# Side-chain replacements in a minibinder against NsrR

The starting design is a 74-residue helical minibinder that sits with its second and third helices against NsrR, a bacterial nitrite-sensitive transcriptional repressor.

Target sequence: MYLTQHTDYGLRVLIYTAINDDALVNISTIAVTYGISKSHLMKVVTALVKGGFLHSVRGKGGGLRLAAPPDRINIGSVVRHLEPMQLVECMGENNECLITPSCRLTGILGGAMKSFFTYLDGFTLQDLLNKPTYDLLYEPRIPIAVQ

Starting design: GARRELRRLARQLMRIARKLKKASGGEREKLKEEWLKKFLKFPDLLDDNGLDKDKEFEKMLDAFIDVMFEYKIA

The two are predicted to dock like this:
Amino acid sequence: MYLTQHTDYGLRVLIYTAINDDALVNISTIAVTYGISKSHLMKVVTALVKGGFLHSVRGKGGGLRLAAPPDRINIGSVVRHLEPMQLVECMGENNECLITPSCRLTGILGGAMKSFFTYLDGFTLQDLLNKPTYDLLYEPRIPIAVQ
Amino acid sequence: GARRELRRLARQLMRIARKLKKASGGEREKLKEEWLKKFLKFPDLLDDNGLDKDKEFEKMLDAFIDVMFEYKIA
């Protein structure tokens, strides 16, 4: 089992934006930091803004900020928003119940998917912000004072 | 080929951006939706053809980022 690239990039955007919350975050800076395609980041950012996880700020030099504090951004919610829900859809087709092994497999996989999201629902974006990640991704904005 | 299609998409995106400058209300919202729908074809076309780091298209992406934030398309 693996998350799509879209979901992976979305979580990375949220982590970067959370760590650099003292200024608006630029898509191009995120792209350079992670070595990720700008075009894919634009798709991911669009999805995150529509999902209510990010705010975009208008104008030249505009940028991104979190829509809520990191401890209020649920990881299960983010992943549900970004990840396709394919296996759950298979349960709708079980009304034809002509293939018993297929019905049991669908039920087992549905249970596993539910357990996966139940586990993720126990975490917030704040839980992903550890000291090594902060030290790697933070871009300090300390004015140089004449002293 | 792929470069020709990417350039065609880019021209369409910039044409819509020019219309956005003059648009308001419901017309503006329709143009934003059209722009986004066309833009979402760009990433896969770039990746499928190994062009995601090509200098010509990187410049185009910078222009698209400016349009996205200028009109709050995202």

All structures and binding effects described here are computed rather than measured. Target residues are labelled as such, and all others belong to the binder.

From helix 2, L36, F39, L40, P43 and D47 line the target helix that carries S39, H40, M42, K43 and T46. From helix 3, E58 and D62 form salt bridges with target K38, while I65 and M68 rest on target M42. F69 lies against target I27, S56, G62, G63 and L64. Each variant is compared with the parent sequence, the best design up to that point.

## P43W + F64L

Consider P43W + F64L. Relative to the parent sequence, predicted affinity is sharply lowered. P43 fits against target S39, H40 and K43, whereas F64 only grazes target M42. The variant cannot be placed reliably, perhaps because tryptophan is too large for the space that proline occupies.

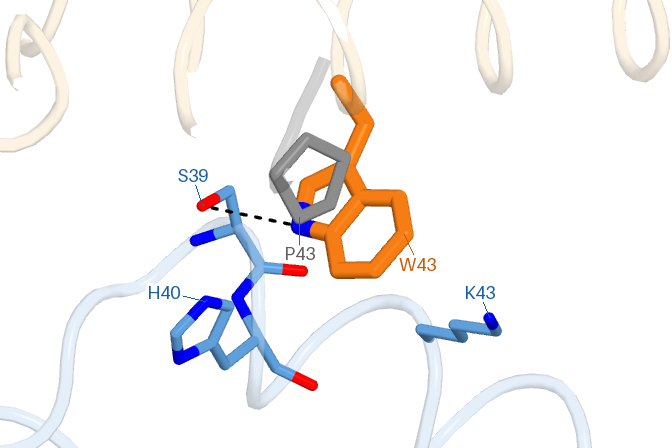
P43W beside target S39, H40 and K43, with the old side chain gray, the new one orange and target residues blue. Each close-up shows one of several predicted models, with close polar atoms joined by dashes; the text counts only contacts that most of the models share.

## P43K + F69W

With P43K + F69W in place, the binder is predicted to underperform the parent sequence by a wide margin. Again no dependable binding mode emerges. Lysine would bring positive charge near target K43, and tryptophan may crowd the site that F69 fills.

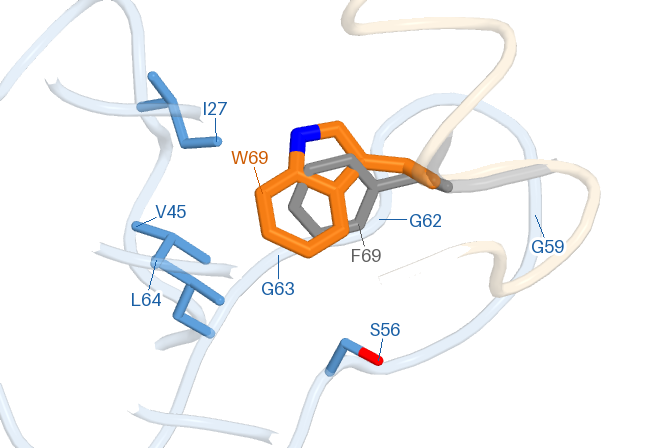
F69W laid onto the earlier design's pose, near target I27, S56, G62, G63 and L64.

## F39Y + P43A

When F39Y + P43A is applied, modelled binding strengthens. Y39 keeps the contact with target M42 and adds a hydrogen bond to the backbone of target S39. A43 touches only target K43, while D47 gains a hydrogen bond to target S39 and a salt bridge with target K43. Small, helix-friendly alanine may let helix 2 settle better. Both replacements are carried forward.

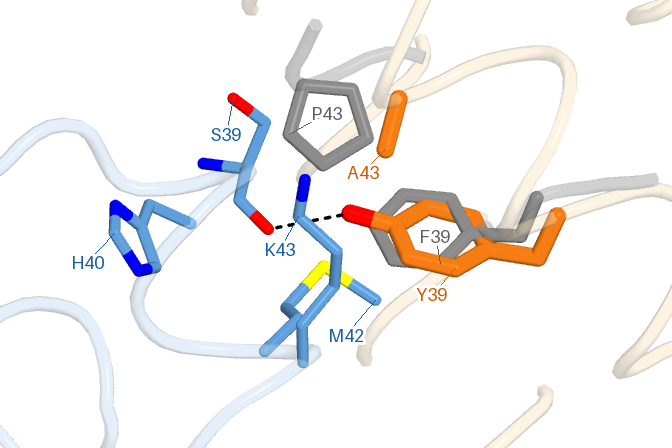
F39Y + P43A with target S39, H40, M42 and K43.

## D62N + F69W

Carrying D62N + F69W, the design is predicted to be a much weaker binder than the parent sequence. Neutral N62 reduces the salt bridge with target K38 to a hydrogen bond. W69 reaches target M42 but leaves target G63 and L64, and Y39 loses its hydrogen bond. Lost charge and a poorer ring fit may both contribute.

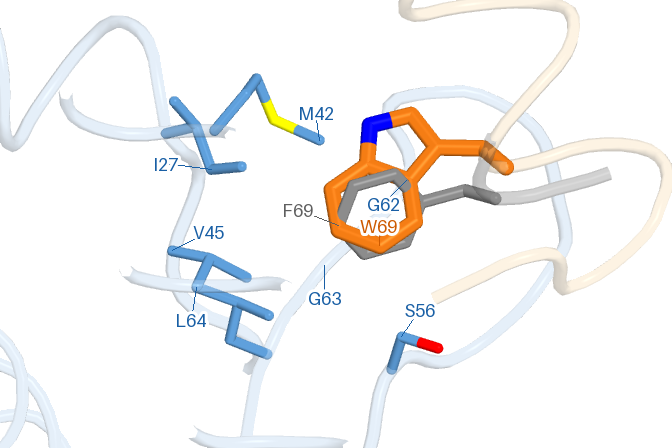
F69W with target I27, M42, S56, G62, G63 and L64.

## L61P + I73K

Consider L61P + I73K, which lowers computed affinity. Position 73 makes no lasting target contact in either form. P61 touches target K38 and M42 instead of K38 and S39, and the binder shifts, separating L36 from target T46 and breaking the salt bridge of D47. Proline plausibly distorts helix 3.

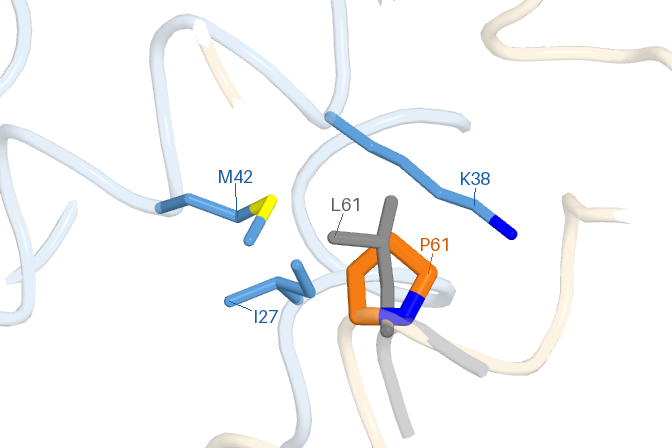
L61P near target I27, K38 and M42, with the old binder laid onto the new pose.

## D44E + D66S

With D44E + D66S in place, the binder is expected to underperform the parent sequence. D44 forms a salt bridge with target K43 that the longer E44 does not keep, suggesting that reach matters as well as charge. S66 gives up a marginal contact with target G61, and F69 loses target G62.

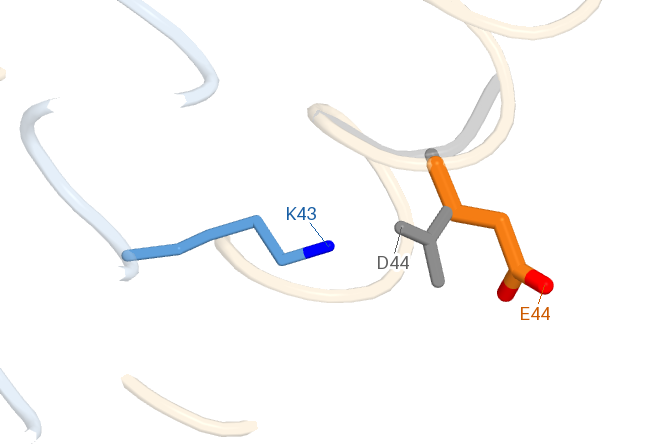
D44E with target K43.

## Y39D + F64Y

When Y39D + F64Y is applied, the model indicates weaker binding. D39 still touches target M42 but loses the hydrogen bond to target S39, and Y64 makes no lasting contact. A short carboxylate is probably a poor substitute for a ring beside nonpolar methionine.

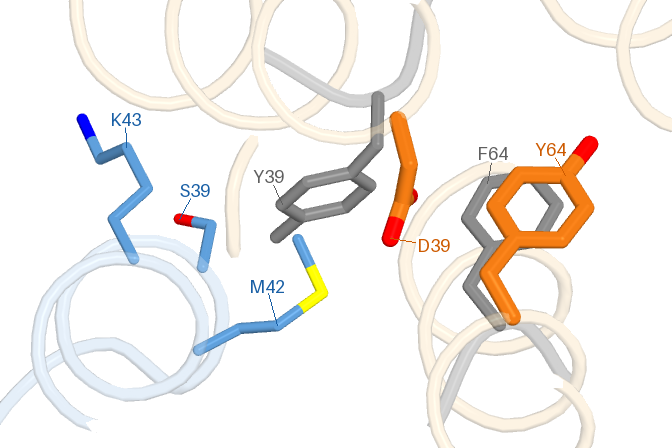
Y39D + F64Y with target S39, M42 and K43.

## F69L + A74L

Carrying F69L + A74L, the design is a weaker binder than the parent sequence in the prediction. Of the patch that F69 covers, L69 retains only target G63, and the E70 backbone loses a hydrogen bond to target R58. L74 adds target T46 to its contact with target V49, apparently without compensating.

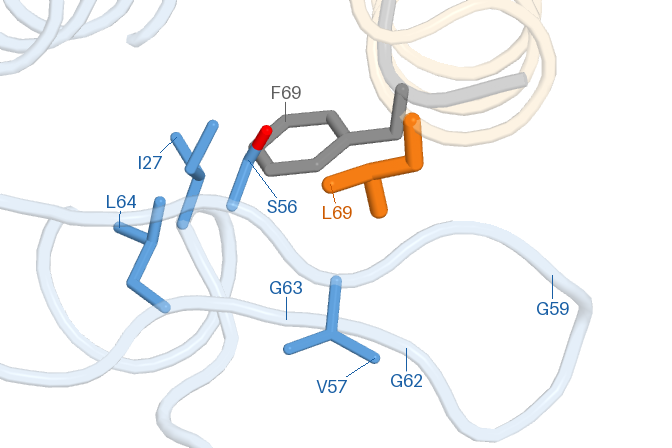
F69L with target I27, S56, G62, G63 and L64.

## D47H + F69L

Consider D47H + F69L. Predicted affinity falls below that of the parent sequence. H47 forfeits both the hydrogen bond to target S39 and the salt bridge with target K43, although D52 picks up the serine. L69 merely brushes its site, whose exposed glycine backbone may suit a flat ring better than a branched chain.

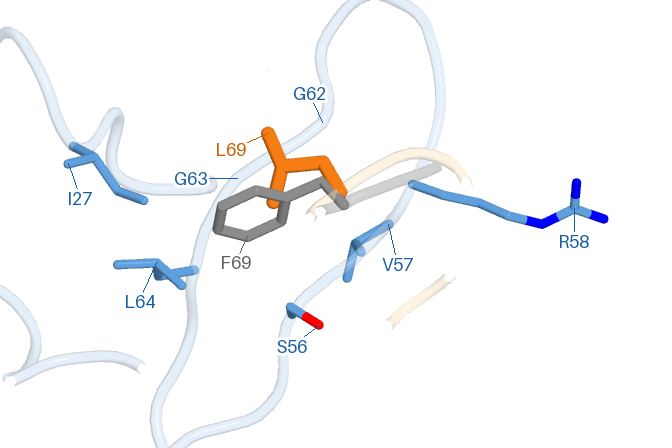
F69L with target S56, V57, R58, G62 and G63.

## L46D + D66A

With L46D + D66A in place, the modelled binder falls far short of the parent sequence and has no well-defined placement. L46 and D66 only skim target S39 and G61, respectively, so their contacts do not explain the loss. Aspartate at 46 might disturb the binder's own fold.

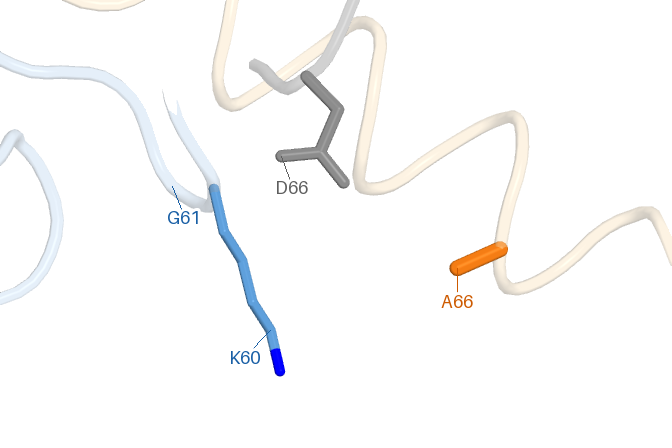
D66A laid onto the earlier design's pose, near target K60 and G61.

## D52P + M68W

When D52P + M68W is applied, binding is predicted to strengthen. P52 rests on target S37, as D52 does. Whereas M68 reaches only target M42, W68 also covers target V45, T46, V49 and S56 and hydrogen-bonds to T46. The broad indole seems to fill an unused, largely nonpolar surface, outweighing the loss of the salt bridge from D47 to target K43. Both replacements are carried forward.

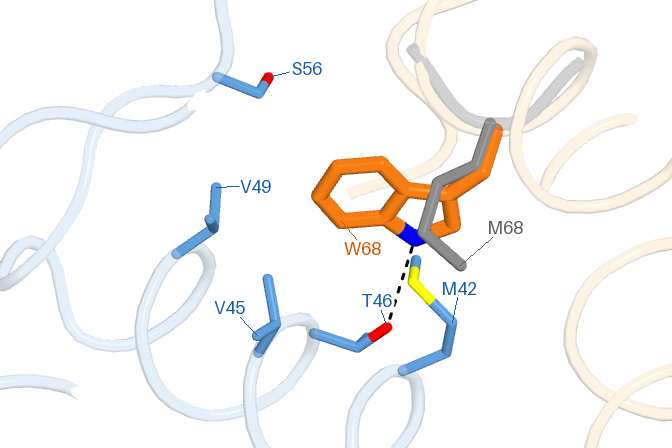
M68W with target M42, V45, T46, V49 and S56.

## D62E + F69Y

Carrying D62E + F69Y, the design is expected to bind more weakly than the parent sequence. E62 preserves the salt bridge with target K38, but Y69 loses target I27 and L64. The added hydroxyl may displace the ring from these nonpolar side chains, although W68 now reaches target L64.

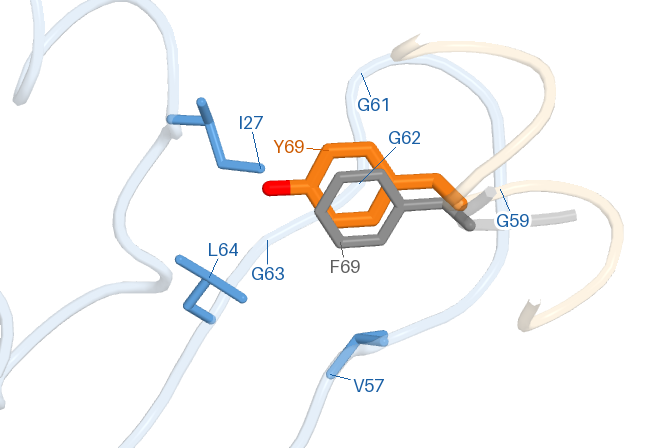
F69Y with target I27, G62, G63 and L64.

## D47R + E58S

Consider D47R + E58S, for which computed affinity drops steeply. The replacements remove an acid that hydrogen-bonds to target S37 and S39 and another that pairs with target K38. The variant's position is unresolved, and its added positive charge likely suits this lysine-bearing surface poorly.

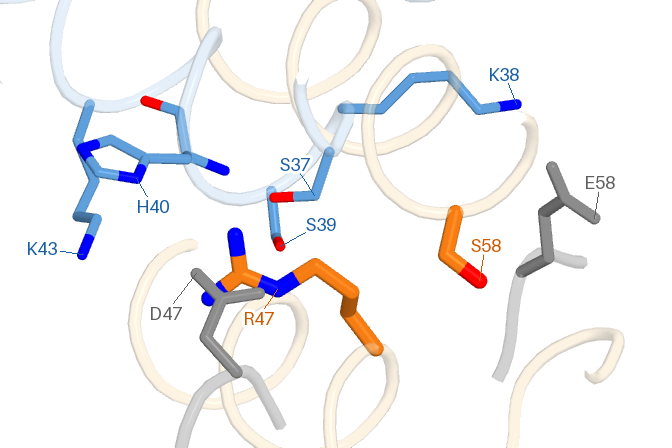
D47R + E58S laid onto the earlier design's pose, near target S37, K38, S39, H40 and K43.

## L46K + F69D

With L46K + F69D in place, the binder is predicted to trail the parent sequence badly. K46, like leucine, only grazes target S39. D69 abandons the phenylalanine site for faint contacts with target V57, R58 and G59, and K72 loses its hydrogen bond to the backbone of target S56. Uncovering the nonpolar patch is the likelier cost.

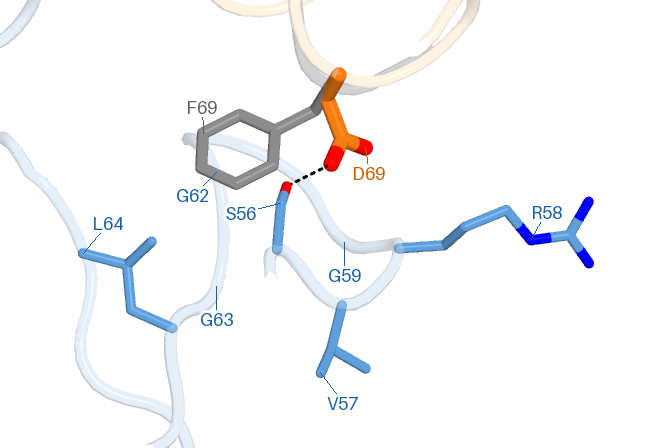
F69D with target S56, V57, R58, G59, G62, G63 and L64.

## L36R + I65H

When L36R + I65H is applied, modelled binding weakens greatly. R36 still meets target T46 but places positive charge near target K50. H65 keeps isoleucine's contacts with target K38 and M42, though with a more polar group, and E58 loses its salt bridge to target K38. Repulsion and poorer nonpolar packing are both plausible causes.

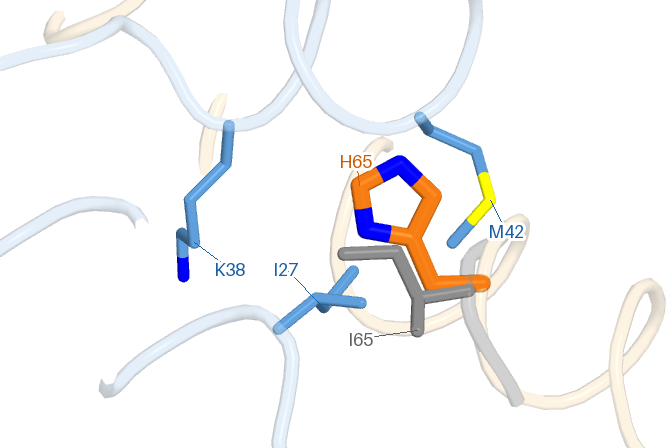
I65H with target I27, K38 and M42.

## Y39F + P52Q

Carrying Y39F + P52Q, the design is predicted to be a stronger binder than the parent sequence. F39 stays on target M42 without the tyrosine hydrogen bond, which thus appears dispensable, and Q52 stays on target S37. The gains lie elsewhere: L36 reaches target K50, L46 settles against target S39, and D47 regains its salt bridge with target K43. Both replacements are carried forward, with neither separately credited.

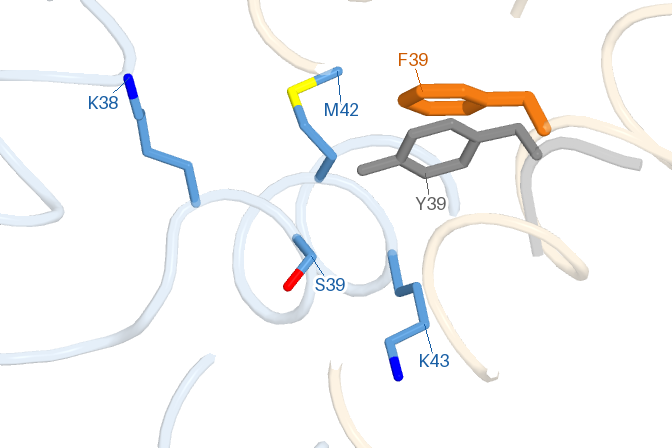
Y39F with target K38, S39, M42 and K43.

## L40T + F69Y

Consider L40T + F69Y. Relative to the parent sequence, expected affinity is lowered. Threonine appears too short to maintain leucine's contact with target K43. Y69 hydrogen-bonds to the backbone of target I27 but leaves target S56 and L64, and L36, L46 and D47 also shed contacts.

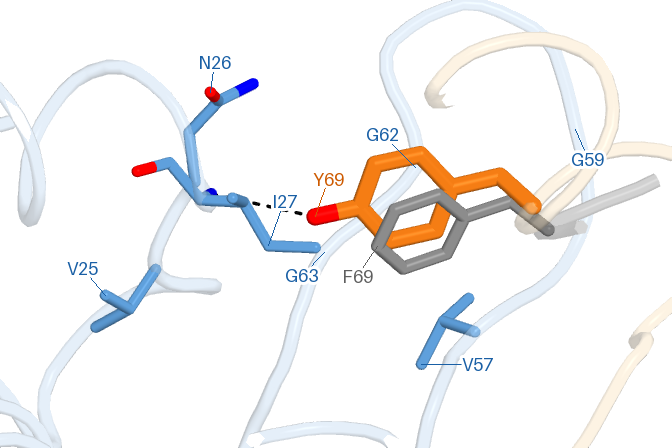
F69Y with target N26, I27, G62 and G63.

## L40M + K72L

With L40M + K72L in place, the computed binder underperforms the parent sequence. M40 retains target K43 and adds target T46. L72, however, loses lysine's hydrogen bond to the backbone of target S56 and its contact with target R58, while A74 leaves target V49. A loosened binder tail may be responsible, despite a new salt bridge from E70 to target R58.

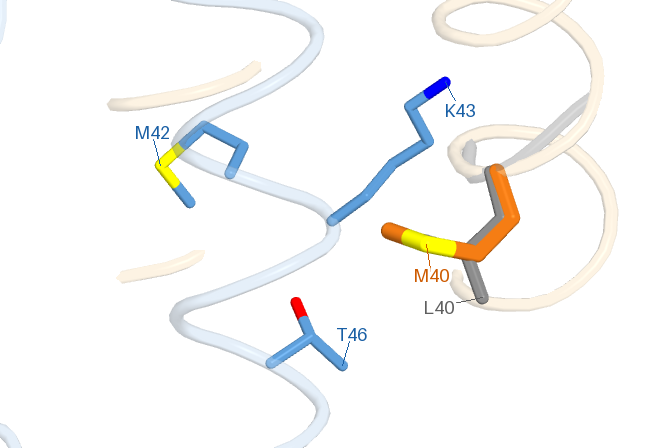
L40M with target M42, K43 and T46.

## L36K + F39L

When L36K + F39L is applied, binding is predicted to weaken substantially. L36 lies against target T46 and K50, whereas K36 scarcely reaches the threonine. L39 still touches target M42, but W68 loses target V49 and its hydrogen bond to target T46. A cation near target K50 and a smaller residue at 39 may both unsettle the interface.

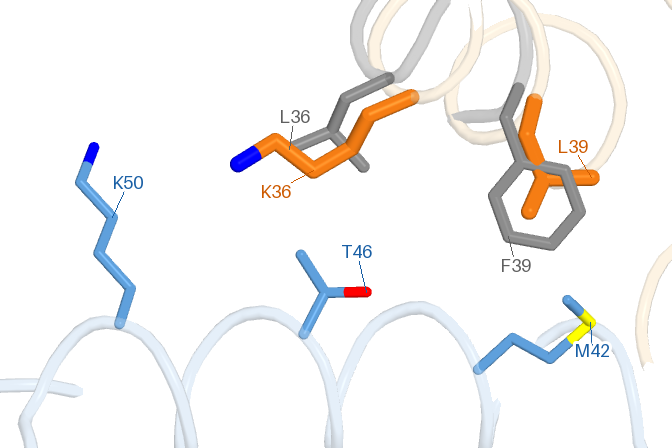
L36K + F39L with target M42, T46 and K50.

## The resulting design

The best design overall is the Y39F + P52Q variant, which differs from the start by P43A + D52Q + M68W. It is predicted to bind far better than the start, with a confidently modelled interface.

Final sequence: GARRELRRLARQLMRIARKLKKASGGEREKLKEEWLKKFLKFADLLDDNGLQKDKEFEKMLDAFIDVWFEYKIA

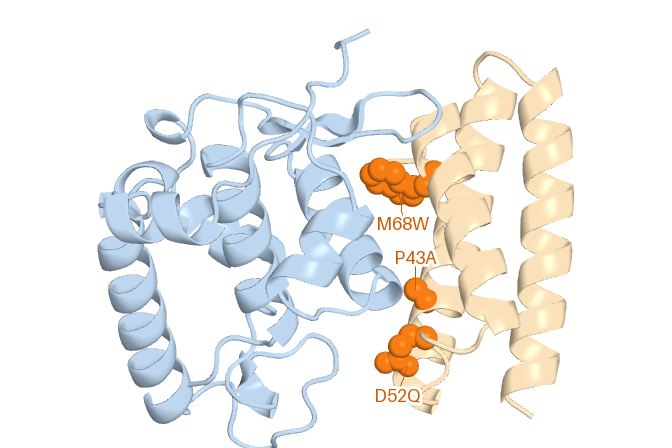
The whole final complex, with the target pale blue, the binder pale orange and side chains that differ from the start as orange spheres.

## What the predictions favor

Because replacements come in pairs, preferences at single positions are inferences. The predictions favor a nonpolar, aromatic center: F39 and I65 on target M42, W68 across target M42, V45, T46 and V49, and F69 between target I27, L64 and the glycines at 62 and 63. Every variant that replaces F69, whether with tryptophan, tyrosine, leucine or aspartate, fares worse.

Around this center, they favor acids facing the target's lysines: D44 and D47 at target K43, and E58 and D62 at target K38. D47 also hydrogen-bonds to target S37, S39 and the H40 backbone. Leucines at 36, 40, 46 and 61, a small residue at 43, and K72 against the backbone of target S56 complete the interface.

The changes to avoid are positive charge at 36, 43 or 47, bulk at 43, proline at 61, loss of the acids that pair with the lysines, and charged or polar substitutes for the nonpolar contacts.